# Designing an antibody Fv against a halobacterial output domain

The starting design is an antibody Fv that sits with loops from both chains against its target, a halobacterial output domain-containing protein from Halorubellus.

Target: MNAPSFEPTFDADDGRYHLECSWDGRDQPGLVVIQAVADVLGRDPLDLEPLQATVDVDALTKLLTRHETPSLLVTFEYADATVTIDRSGSVTIDPD

Starting design: VH: EVQLLQSGAELVRPGALVKLSCKASGFSIATGAIHWVKQRPEQGLEWFGWIIQSHGAIIYDPKFQGKASITADTSSNTAYLQLSSLTSEDTAVYYCAGREREESGIRYWGQGTSVTVSS VL: DVLMTQTPLSLPVSLGDQASISCRSSQSLSRSRGSRPLEWYLQKPGQSPKLLIYKASNRASGVPDRFSGSGSGTDFTLKISRVEAEDLGVYYCFQNSFFYQTFGGGTKLEIK

Predicted complex (target, then binder):
């Protein structure tokens, strides 16, 4: 059983970074966002601003981990990046 | 001078609950991070988890999820590790360790708290 | 699930010998910006662990220059150019590339 990629992968076609996760397992959306943005920006997660100041982390987690039919896509600004995350486990980071 | 002072040794019975403390001085848990590390007798170090108070995040190694509860009280600058449903496999020394913002590596370590689970 | 494998498990040396300890991760620890979130710790007998190396190759404050770290990707090495008696103990590699962090199994450096 292999974990998803640990580091976002750059896509030259769209100029963004992409990461695939599994919300059914160990990956928690809030932690994934903090780590992915830190990786893209080349910063330590401890040095980033609190994600809680941008989005309700518990609410985000509940929205993404419930197994309901309709697709869901959430986009928000965090630190110096735009984050897009969905229920399928797709995370996209667009640095400013 | 940074110090992490851990609570005293515990002798407890199987199935019990124990709460260990780690009081920081010269180091702020509000802006830094506290790790918990387990070491069974004559065995290696096992990372248990950490609390990153600035992010409101508590992260556990998955194999300890449900066994442990990590909390912190910023007013007393103290972190806690609570262990539940104790078994002989929980007999170990438990270290708290601190990392400040803007620094790499876990630079500050408590003296360790010995927990013995005995029938 | 990043597994950290150290070799050897036990390393008997004479004082003044060079020692080399290997750490291998089950997944790459290299980041796109060249960051290498790999650390080395020494636990001397009866003591708490102490940081030696961070970011794979940087010595922590107060660590003698006989200690050097290297490596990238999945393969990392700690070298001690001339072992002294105060270097005895168990050496651990540690990955912190993700919120879930992992120690290696340890390498015991001992005088033969």
């Amino acid at each position: 059983m292999n974990a998803p990629s640990f580091e976002p992968t750059f896509d030259a076609d769209d100029g963004r970074y992409h990461l695939e996760c599994s919300w059914d397992g160990r990956d928690q959306p809030g932690l994934v966002v903090i780590q992915a943005v830190a990786d893209v920006l080349g910063r330590d997660p401890l040095d980033l601003e609190p994600l809680q100041a941008t989005v309700d982390v518990d609410a985000l987690t509940k929205l993404l981990t419930r197994h309901e039919t309709p697709s869901l896509l959430v986009t928000f600004e965090y630190a110096d990046a735009t984050v897009t995350i969905d229920r399928s486990g797709s995370v996209t980071i667009d640095p400013d | 001078e940074v110090q992490l002072l851990q609570s005293g040794a515990e002798l407890v019975r199987p199935g019990a609950l124990v709460k260990l403390s780690c009081k920081a001085s010269g180091f702020s848990i509000a802006t830094g991070a506290i790790h918990w590390v387990k070491q069974r007798p004559e065995q290696g170090l096992e990372w248990f988890g950490w609390i990153i108070q600035s992010h409101g995040a508590i992260i556990y190694d998955p194999k300890f999820q449900g066994k442990a509860s990590i909390t912190a009280d910023t007013s007393s600058n103290t972190a806690y590790l609570q262990l539940s449903s104790l078994t002989s496999e929980d007999t170990a020394v438990y270290y708290c360790a601190g990392r400040e913002r803007e620094e790499s590596g876990i630079r500050y370590w408590g003296q360790g708290t010995s927990v013995t689970v005995s029938s | 699930d990043v597994l950290m494998t150290q070799t050897p498990l036990s390393l008997p040396v004479s004082l003044g010998d060079q020692a080399s300890i290997s750490c291998r991760s089950s997944q790459s620890l290299s980041r796109s910006r060249g960051s290498r979130p790999l650390e080395w710790y020494l636990q001397k007998p009866g003591q708490s662990p102490k940081l030696l190396i961070y970011k794979a190759s940087n010595r922590a404050s107060g660590v003698p220059d006989r200690f050097s770290g290297s490596g990238s990707g999945t393969d990392f090495t700690l070298k001690i150019s001339r072992v002294e008696a105060e270097d005895l103990g168990v050496y651990y590699c540690f990955q912190n590339s993700f919120f879930y962090q992992t120690f290696g199994g340890g390498t015991k450096l001992e005088i033969k």

Numbering is sequential along each chain. Binder residues are marked VH or VL, and unmarked residues belong to the target.

VH Ala33, VH Arg99 and VH Arg101 gather around Leu46, which lies between the acidic Asp44 and Asp47. VL meets Phe6, Glu7 and parts of the stretch from Leu31 to Gly42. All structures and outcomes here are computed, and none has been confirmed by experiment. Each candidate is compared with its parent, the best design so far.

## Candidate 1

Problem: VH Arg101 rests on Leu46 and hydrogen-bonds to the backbone of Leu46 and Asp47. VL Arg31 touches Glu7 and pairs with Asp39. Is it true that VH Arg101Leu with VL Arg31Asn would leave binding unaffected?

Solution: No, predicted binding drops sharply. The leucine still touches Leu46 but cannot make the hydrogen bonds, the asparagine finds no steady partner, and the pose shifts. Losing polar anchors on both chains is the likely cause.

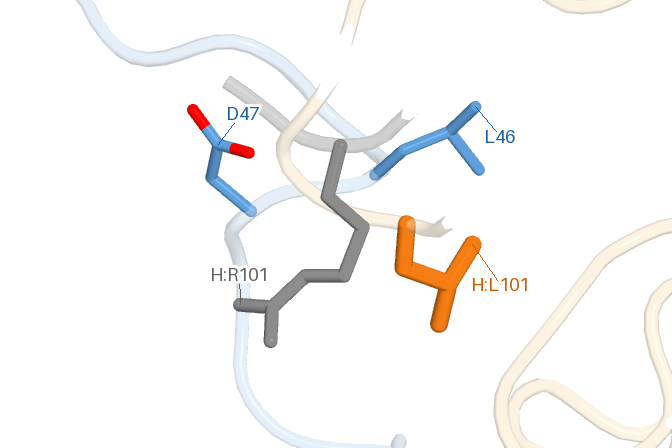
VH Arg101Leu beside Leu46 and Asp47, with the old side chain gray, the new one orange and target residues blue. The close-ups each come from a single predicted structure, whose polar contacts are dashed; some don't hold up in repeat predictions, and the text doesn't count them.

## Candidate 2

Problem: VH His55 touches Ile34, Leu48 and Pro50 and bonds to the Pro45 backbone, while VL Gln101 has no steady contact. Does VH His55Gln with VL Gln101Arg favour or disfavour binding?

Solution: It favours predicted binding, and both mutations enter the parent. The glutamine hydrogen-bonds to Tyr78 and the backbone of Pro45, Leu48, Glu49 and Leu51, and the arginine forms a salt bridge with Asp44. A shift in pose also brings VH Trp50 and VH Ile52 onto Pro45. An amide both donates and accepts hydrogen bonds, which probably suits this exposed backbone, although either mutation could supply the gain.

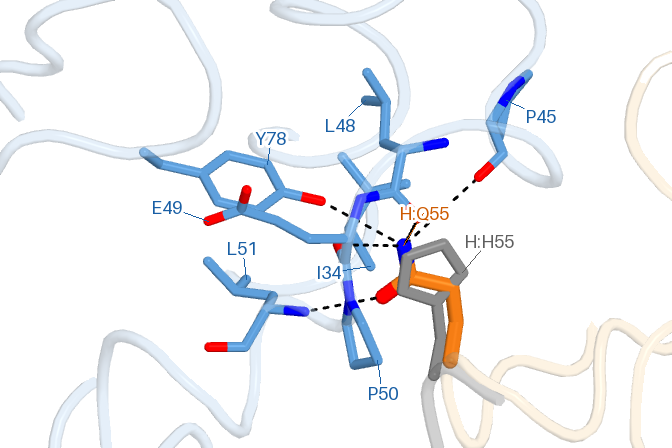
VH His55Gln among Pro45, Leu48, Glu49, Leu51 and Tyr78.

## Candidate 3

Problem: VH Ala57 grazes Leu31, and VL Ser97 grazes Gln35. Does VH Ala57Phe with VL Ser97Ala give the target a stronger partner than the parent?

Solution: No, the predicted partner is weaker. The ring reaches Gly30, Leu31 and Ile34, and the new alanine remains peripheral, but VH Trp50 and VH Ile52 lose Pro45. The rigid ring may win its contacts at its neighbours' expense.

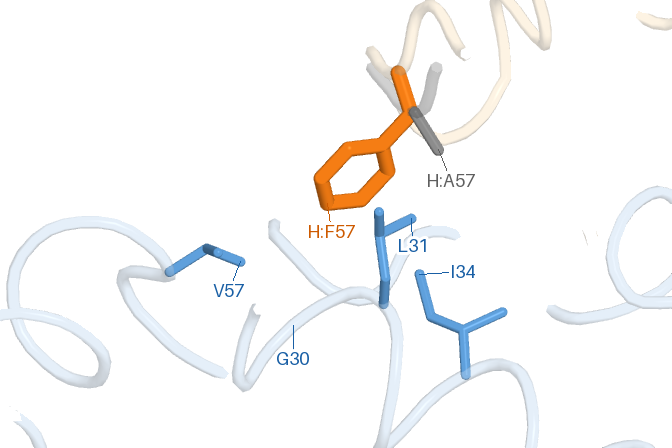
VH Ala57Phe beside Gly30, Leu31 and Ile34.

## Candidate 4

Problem: VH Gln55 holds Tyr78 and the backbone between Pro45 and Leu51, while VL Tyr100 brushes Ala3. Is the effect of VH Gln55Pro with VL Tyr100Thr on affinity positive, negative or null?

Solution: The predicted effect is strongly negative, and no reliable pose emerges. Proline lacks the side-chain amide and restricts the loop's shape, so it probably dismantles the hydrogen-bond network.

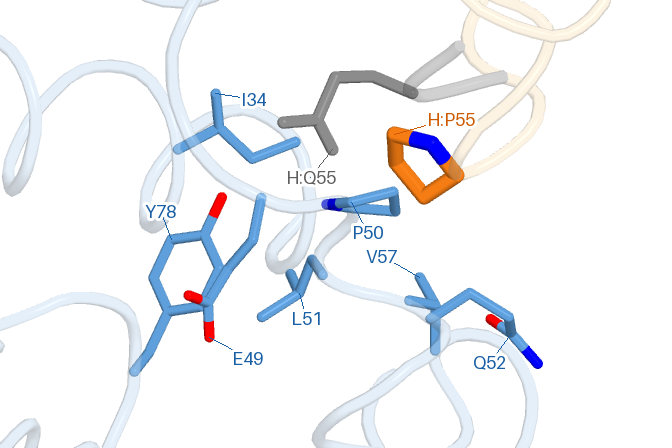
VH Gln55Pro with Ile34, Pro50, Leu51 and Tyr78.

## Candidate 5

Problem: VH Arg99 touches Leu46 and pairs with Asp44 and Asp47. VL Arg31 touches Gly42 and pairs with Asp39. Does the variant with VH Arg99Lys and VL Arg31Tyr bind more tightly than the parent?

Solution: No, it is predicted to bind about as tightly, and the parent stays. The lysine keeps the Asp44 salt bridge, while the tyrosine only skims Asp39. A positive charge may suffice at VH position 99, and the Asp39 bridge appears dispensable here.

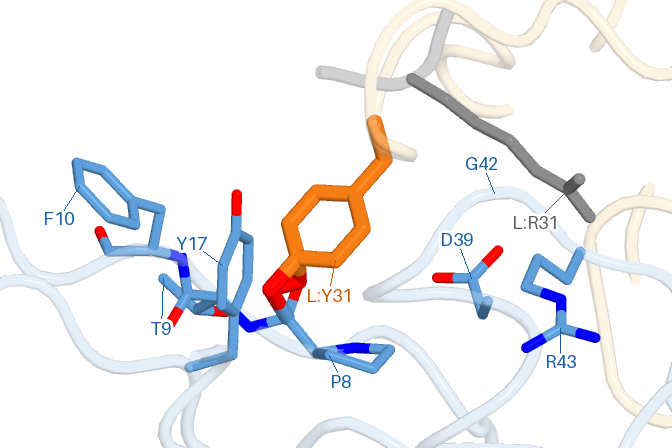
VL Arg31Tyr near Tyr17, Asp39 and Gly42.

## Candidate 6

Problem: VH Gly32 grazes Leu46, and VH Ile52 lies against Pro45 and Leu46. Is it true that VH Gly32Gln with VH Ile52Met would leave binding unaffected?

Solution: No, predicted binding drops. The glutamine makes no lasting contact, and the methionine only brushes Asp47. The pose shifts, and VH Ala33 loses Leu46. Compact, branched isoleucine probably fits this hydrophobic patch better than flexible methionine.

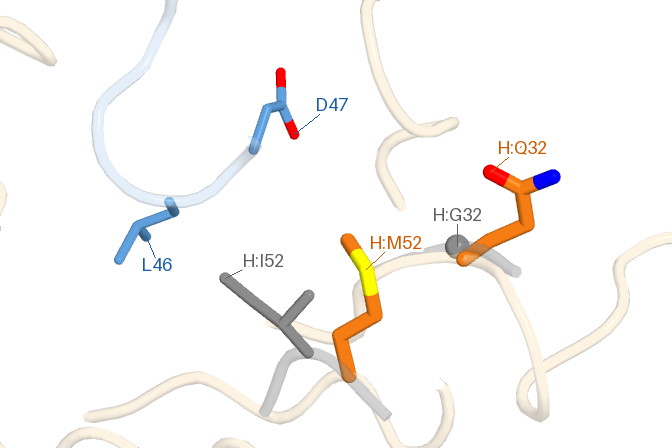
VH Ile52Met and VH Gly32Gln near Leu46 and Asp47, with the old binder laid onto the new pose.

## Candidate 7

Problem: VH Arg101 bonds to the backbone of Leu46 and Asp47, and VL Ser97 just reaches Gln35. Does VH Arg101Asn with VL Ser97His favour or disfavour binding?

Solution: It strongly disfavours predicted binding. The asparagine hardly reaches Leu46 and Asp47, and the histidine only skims Glu7 and Asp39. VH Glu102 gains contact with Asp44. Although polar, asparagine seems too short to replace arginine's hydrogen bonds.

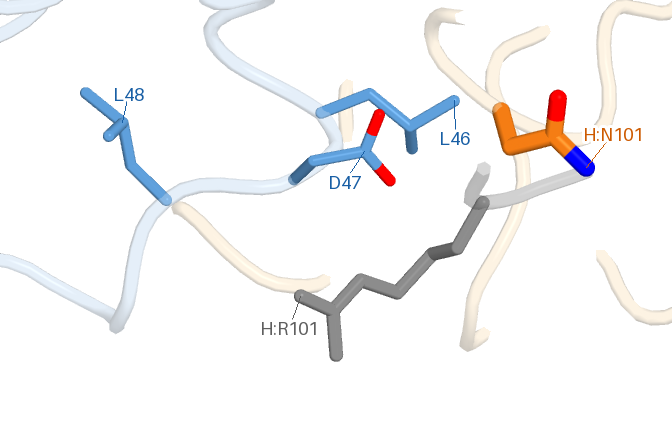
VH Arg101Asn beside Leu46, Asp47 and Leu48.

## Candidate 8

Problem: VH Ser54 lightly touches Leu46 and Pro50, and VL Ser35 has no steady partner. Does VH Ser54Thr with VL Ser35Gly give the target a stronger partner?

Solution: No, the prediction is an equivalent one, so neither mutation is kept. Both positions remain peripheral, which probably explains their tolerance of small changes, although VH Ile52 loses Pro45.

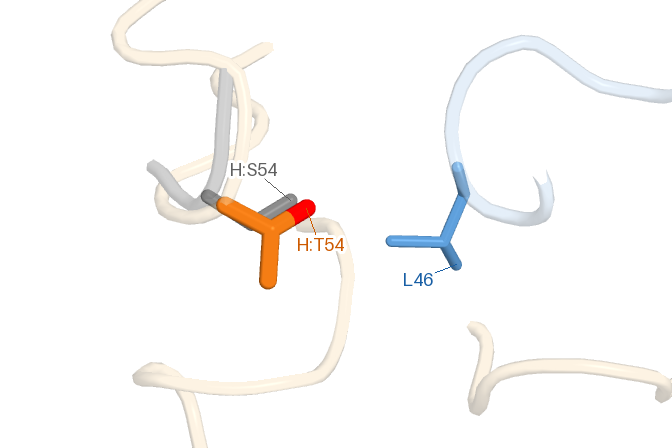
VH Ser54Thr beside Leu46.

## Candidate 9

Problem: VH Ala57 grazes Leu31, VL Ser32 bonds to Tyr17, and VL Phe99 rests on Phe6, Leu31 and Gln35. Is the joint effect of VH Ala57Leu, VL Ser32Arg and VL Phe99Lys on affinity positive, negative or null?

Solution: The predicted effect is positive, and all three enter the parent. In a shifted pose, the leucine nestles against Leu31, Gln35 and Pro45. The arginine bonds to the Val40 backbone and touches Gly42, while the lysine trades aromatic packing for a hydrogen bond to Gln35. Better hydrophobic filling and longer polar reach may both contribute.

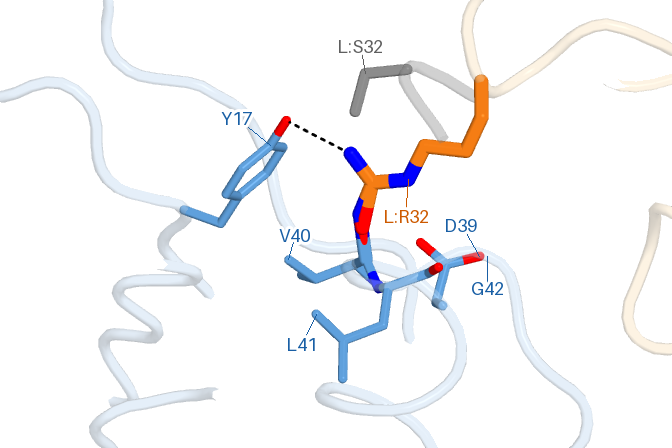
VL Ser32Arg near Tyr17, Val40 and Gly42.

## Candidate 10

Problem: VH Arg101 grips the backbone of Leu46 and Asp47. VH Ile58 brushes Met1, and VL Tyr100 brushes Asn2 and Ala3. Does the variant with VH Ile58Pro, VH Arg101Lys and VL Tyr100Phe bind more tightly?

Solution: No, it is predicted to bind far less tightly. The lysine bonds only to Leu46, the proline has no steady contact, and the phenylalanine grazes Ala3. VH Gln55 also loses its bonds to Pro45 and Leu48. Lysine may be a poor substitute for arginine's broad hydrogen-bonding head, and proline may distort the loop carrying VH Gln55.

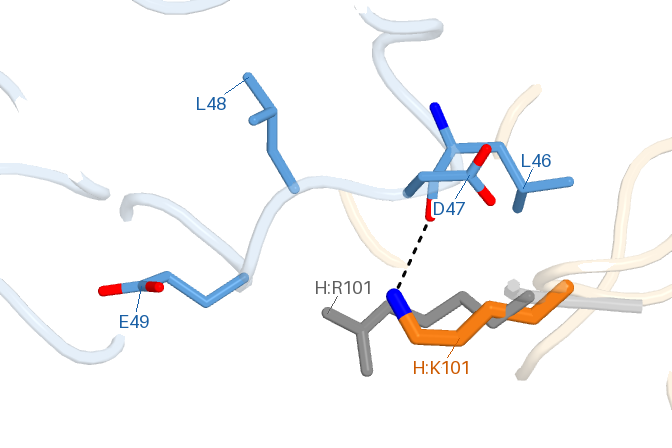
VH Arg101Lys beside Leu46, Asp47 and Leu48.

## Candidate 11

Problem: VH Leu57 sits against Leu31, Gln35 and Pro45, and VH Ile58 skims Met1. Is it true that VH Leu57Lys with VH Ile58Leu would leave binding unaffected?

Solution: No, predicted binding falls steeply, leaving no trustworthy pose to inspect. Placing a charge in a largely hydrophobic spot is a likelier cause than the mild exchange next door.

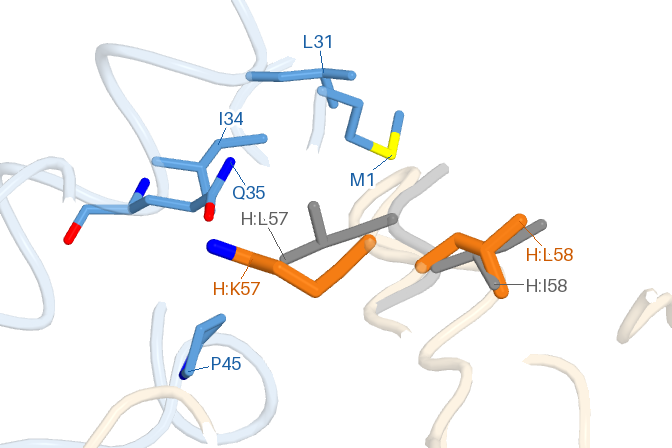
VH Leu57Lys and VH Ile58Leu laid onto the earlier pose, near Met1, Leu31, Gln35 and Pro45.

## Candidate 12

Problem: VH Gly32 lies at the edge of Leu46, and VH Ile52 covers Pro45 and Leu46. Does VH Gly32Thr with VH Ile52Lys favour or disfavour binding?

Solution: It heavily disfavours predicted binding, and the pose is too uncertain to read. Lysine probably suits the nonpolar patch badly. However, as in candidate 6, the glycine is also replaced, and its small size or flexibility may matter.

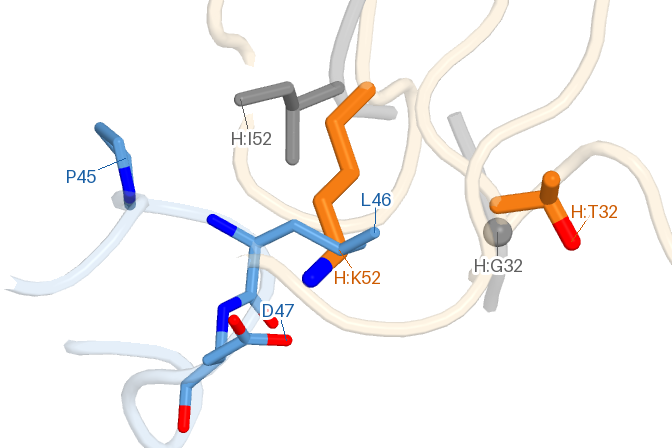
VH Ile52Lys and VH Gly32Thr laid onto the earlier pose, near Pro45, Leu46 and Asp47.

## Candidate 13

Problem: VH Arg99 forms salt bridges with Asp44 and Asp47, as VL Arg31 does with Glu7 and Asp39. Does VH Arg99His with VL Arg31His give the target a stronger partner?

Solution: No, a weaker one is predicted. VH His99 only grazes Asp44 and Leu46, while VL His31 bonds to the Asp39 backbone and touches Gly42. Histidine is mostly neutral, and since candidate 5 tolerates losing VL Arg31, the missing VH charge is the likelier cause.

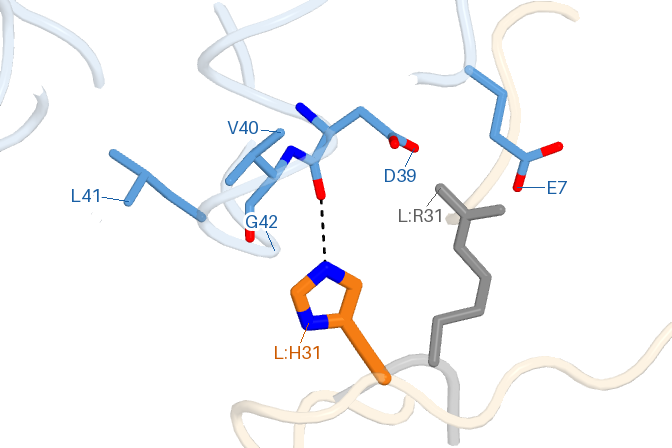
VL Arg31His near Glu7, Asp39 and Gly42.

## Candidate 14

Problem: VH Ala33 touches Leu46, VH Arg99 pairs with Asp44 and Asp47, and VL Lys99 bonds to Gln35. Is the joint effect of VH Ala33Phe, VH Arg99Trp and VL Lys99Ala positive, negative or null?

Solution: The effect on predicted affinity is strongly negative, and the binder adopts a different pose. The phenylalanine retains Leu46, the tryptophan has no steady partner, and the new alanine meets Arg26 and Gln28. Added bulk and lost salt bridges plausibly dislodge the binder.

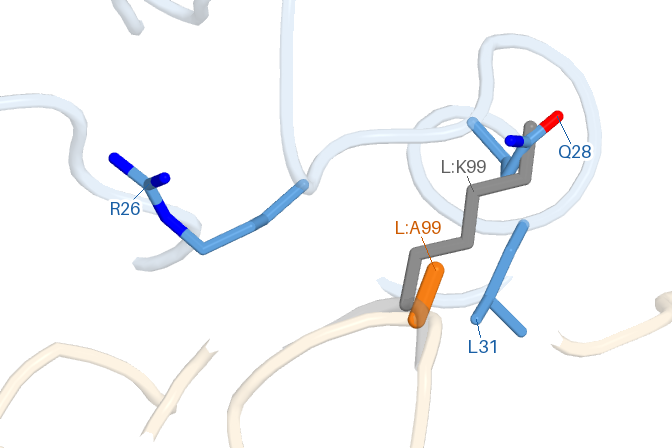
VL Lys99Ala near Arg26, Gln28 and Leu31, with the old binder laid onto the new pose.

## Candidate 15

Problem: VL Arg33 has no steady contact in this parent, and VL Asn96 grazes Asp44. Does the variant with VL Arg33Asn and VL Asn96Ser bind more tightly?

Solution: Yes, it is predicted to bind more tightly and becomes the parent. VL Asn33 touches Gly42 and bonds to its backbone, while the serine remains at the fringe of Asp44. VL Arg31 swaps its Glu7 and Asp39 salt bridges for one with Asp44. The new hydrogen bond and this rearrangement may both help, though neither mutation is tested alone.

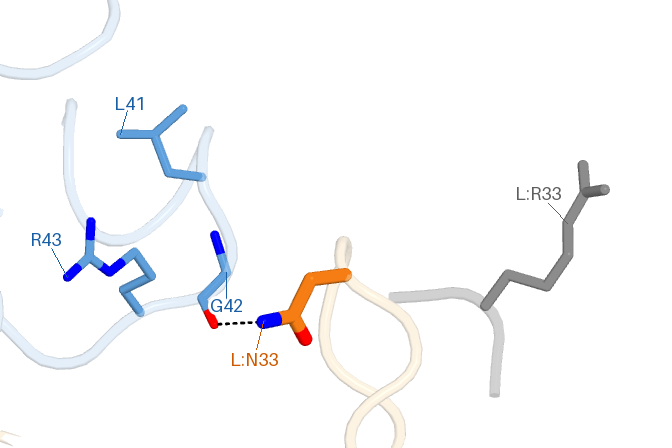
VL Arg33Asn near Leu41, Gly42 and Arg43, with the old binder laid onto the new pose.

## Candidate 16

Problem: VH Leu57 contacts Leu31, Gln35 and Pro45, and VH Arg101 bonds to the backbone of Leu46 and Leu48. VL Arg32 bonds to Pro8 and Asp39 and leans on Tyr17 and Val40. Is it true that VH Leu57Ala, VH Arg101Tyr and VL Arg32Leu together would leave binding unaffected?

Solution: No, predicted binding drops greatly. The alanine scarcely reaches Leu31, the tyrosine merely rests on Asp47, and the new leucine keeps only Tyr17 and Val40. Losses of packing, hydrogen bonds and salt bridges probably add up.

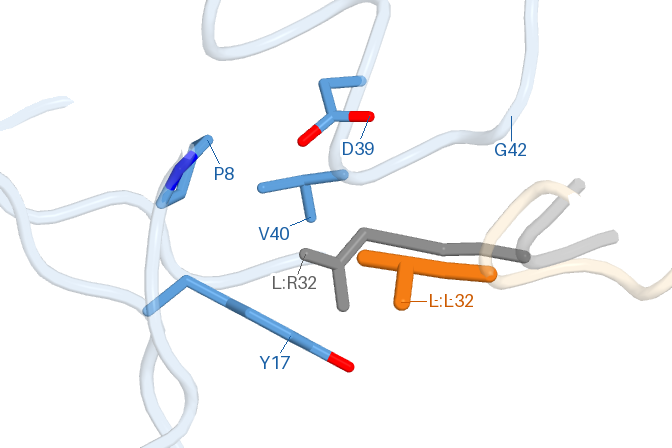
VL Arg32Leu among Pro8, Tyr17, Asp39 and Val40.

## What the target wants

The best design is candidate 15, with a confidently modelled interface and far better predicted binding than the start. It carries VH His55Gln, VH Ala57Leu, VL Ser32Arg, VL Arg33Asn, VL Asn96Ser, VL Phe99Lys and VL Gln101Arg.

Final design: VH: EVQLLQSGAELVRPGALVKLSCKASGFSIATGAIHWVKQRPEQGLEWFGWIIQSQGLIIYDPKFQGKASITADTSSNTAYLQLSSLTSEDTAVYYCAGREREESGIRYWGQGTSVTVSS VL: DVLMTQTPLSLPVSLGDQASISCRSSQSLSRRNGSRPLEWYLQKPGQSPKLLIYKASNRASGVPDRFSGSGSGTDFTLKISRVEAEDLGVYYCFQSSFKYRTFGGGTKLEIK

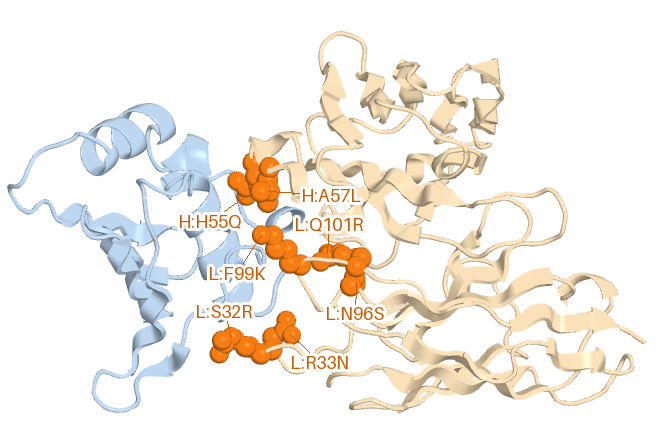
The final complex, with the target pale blue, the binder pale orange and side chains that differ from the start as orange spheres.

Every candidate combines mutations, so individual roles are inferred. The predictions favour side chains that hydrogen-bond to exposed target backbone: VH Gln55 between Pro45 and Leu51, VH Arg101 at Leu46 and Leu48, and VL Asn33 at Gly42.

They also favour positive charges facing the aspartates, with VH Arg99 at Asp44 and Asp47, VL Arg31 and VL Arg101 at Asp44, and VL Arg32 at Asp39. The hydrophobic surface of Leu31, Pro45 and Leu46 appears well served by aliphatic VH Ala33, VH Ile52 and VH Leu57, supported by VH Trp50.

The predictions disfavour candidates that replace VH Arg101, even with lysine, or remove the charge at VH position 99. They likewise argue against lysine at VH positions 52 and 57, bulky rings at VH positions 33 and 57, and proline at VH positions 55 and 58.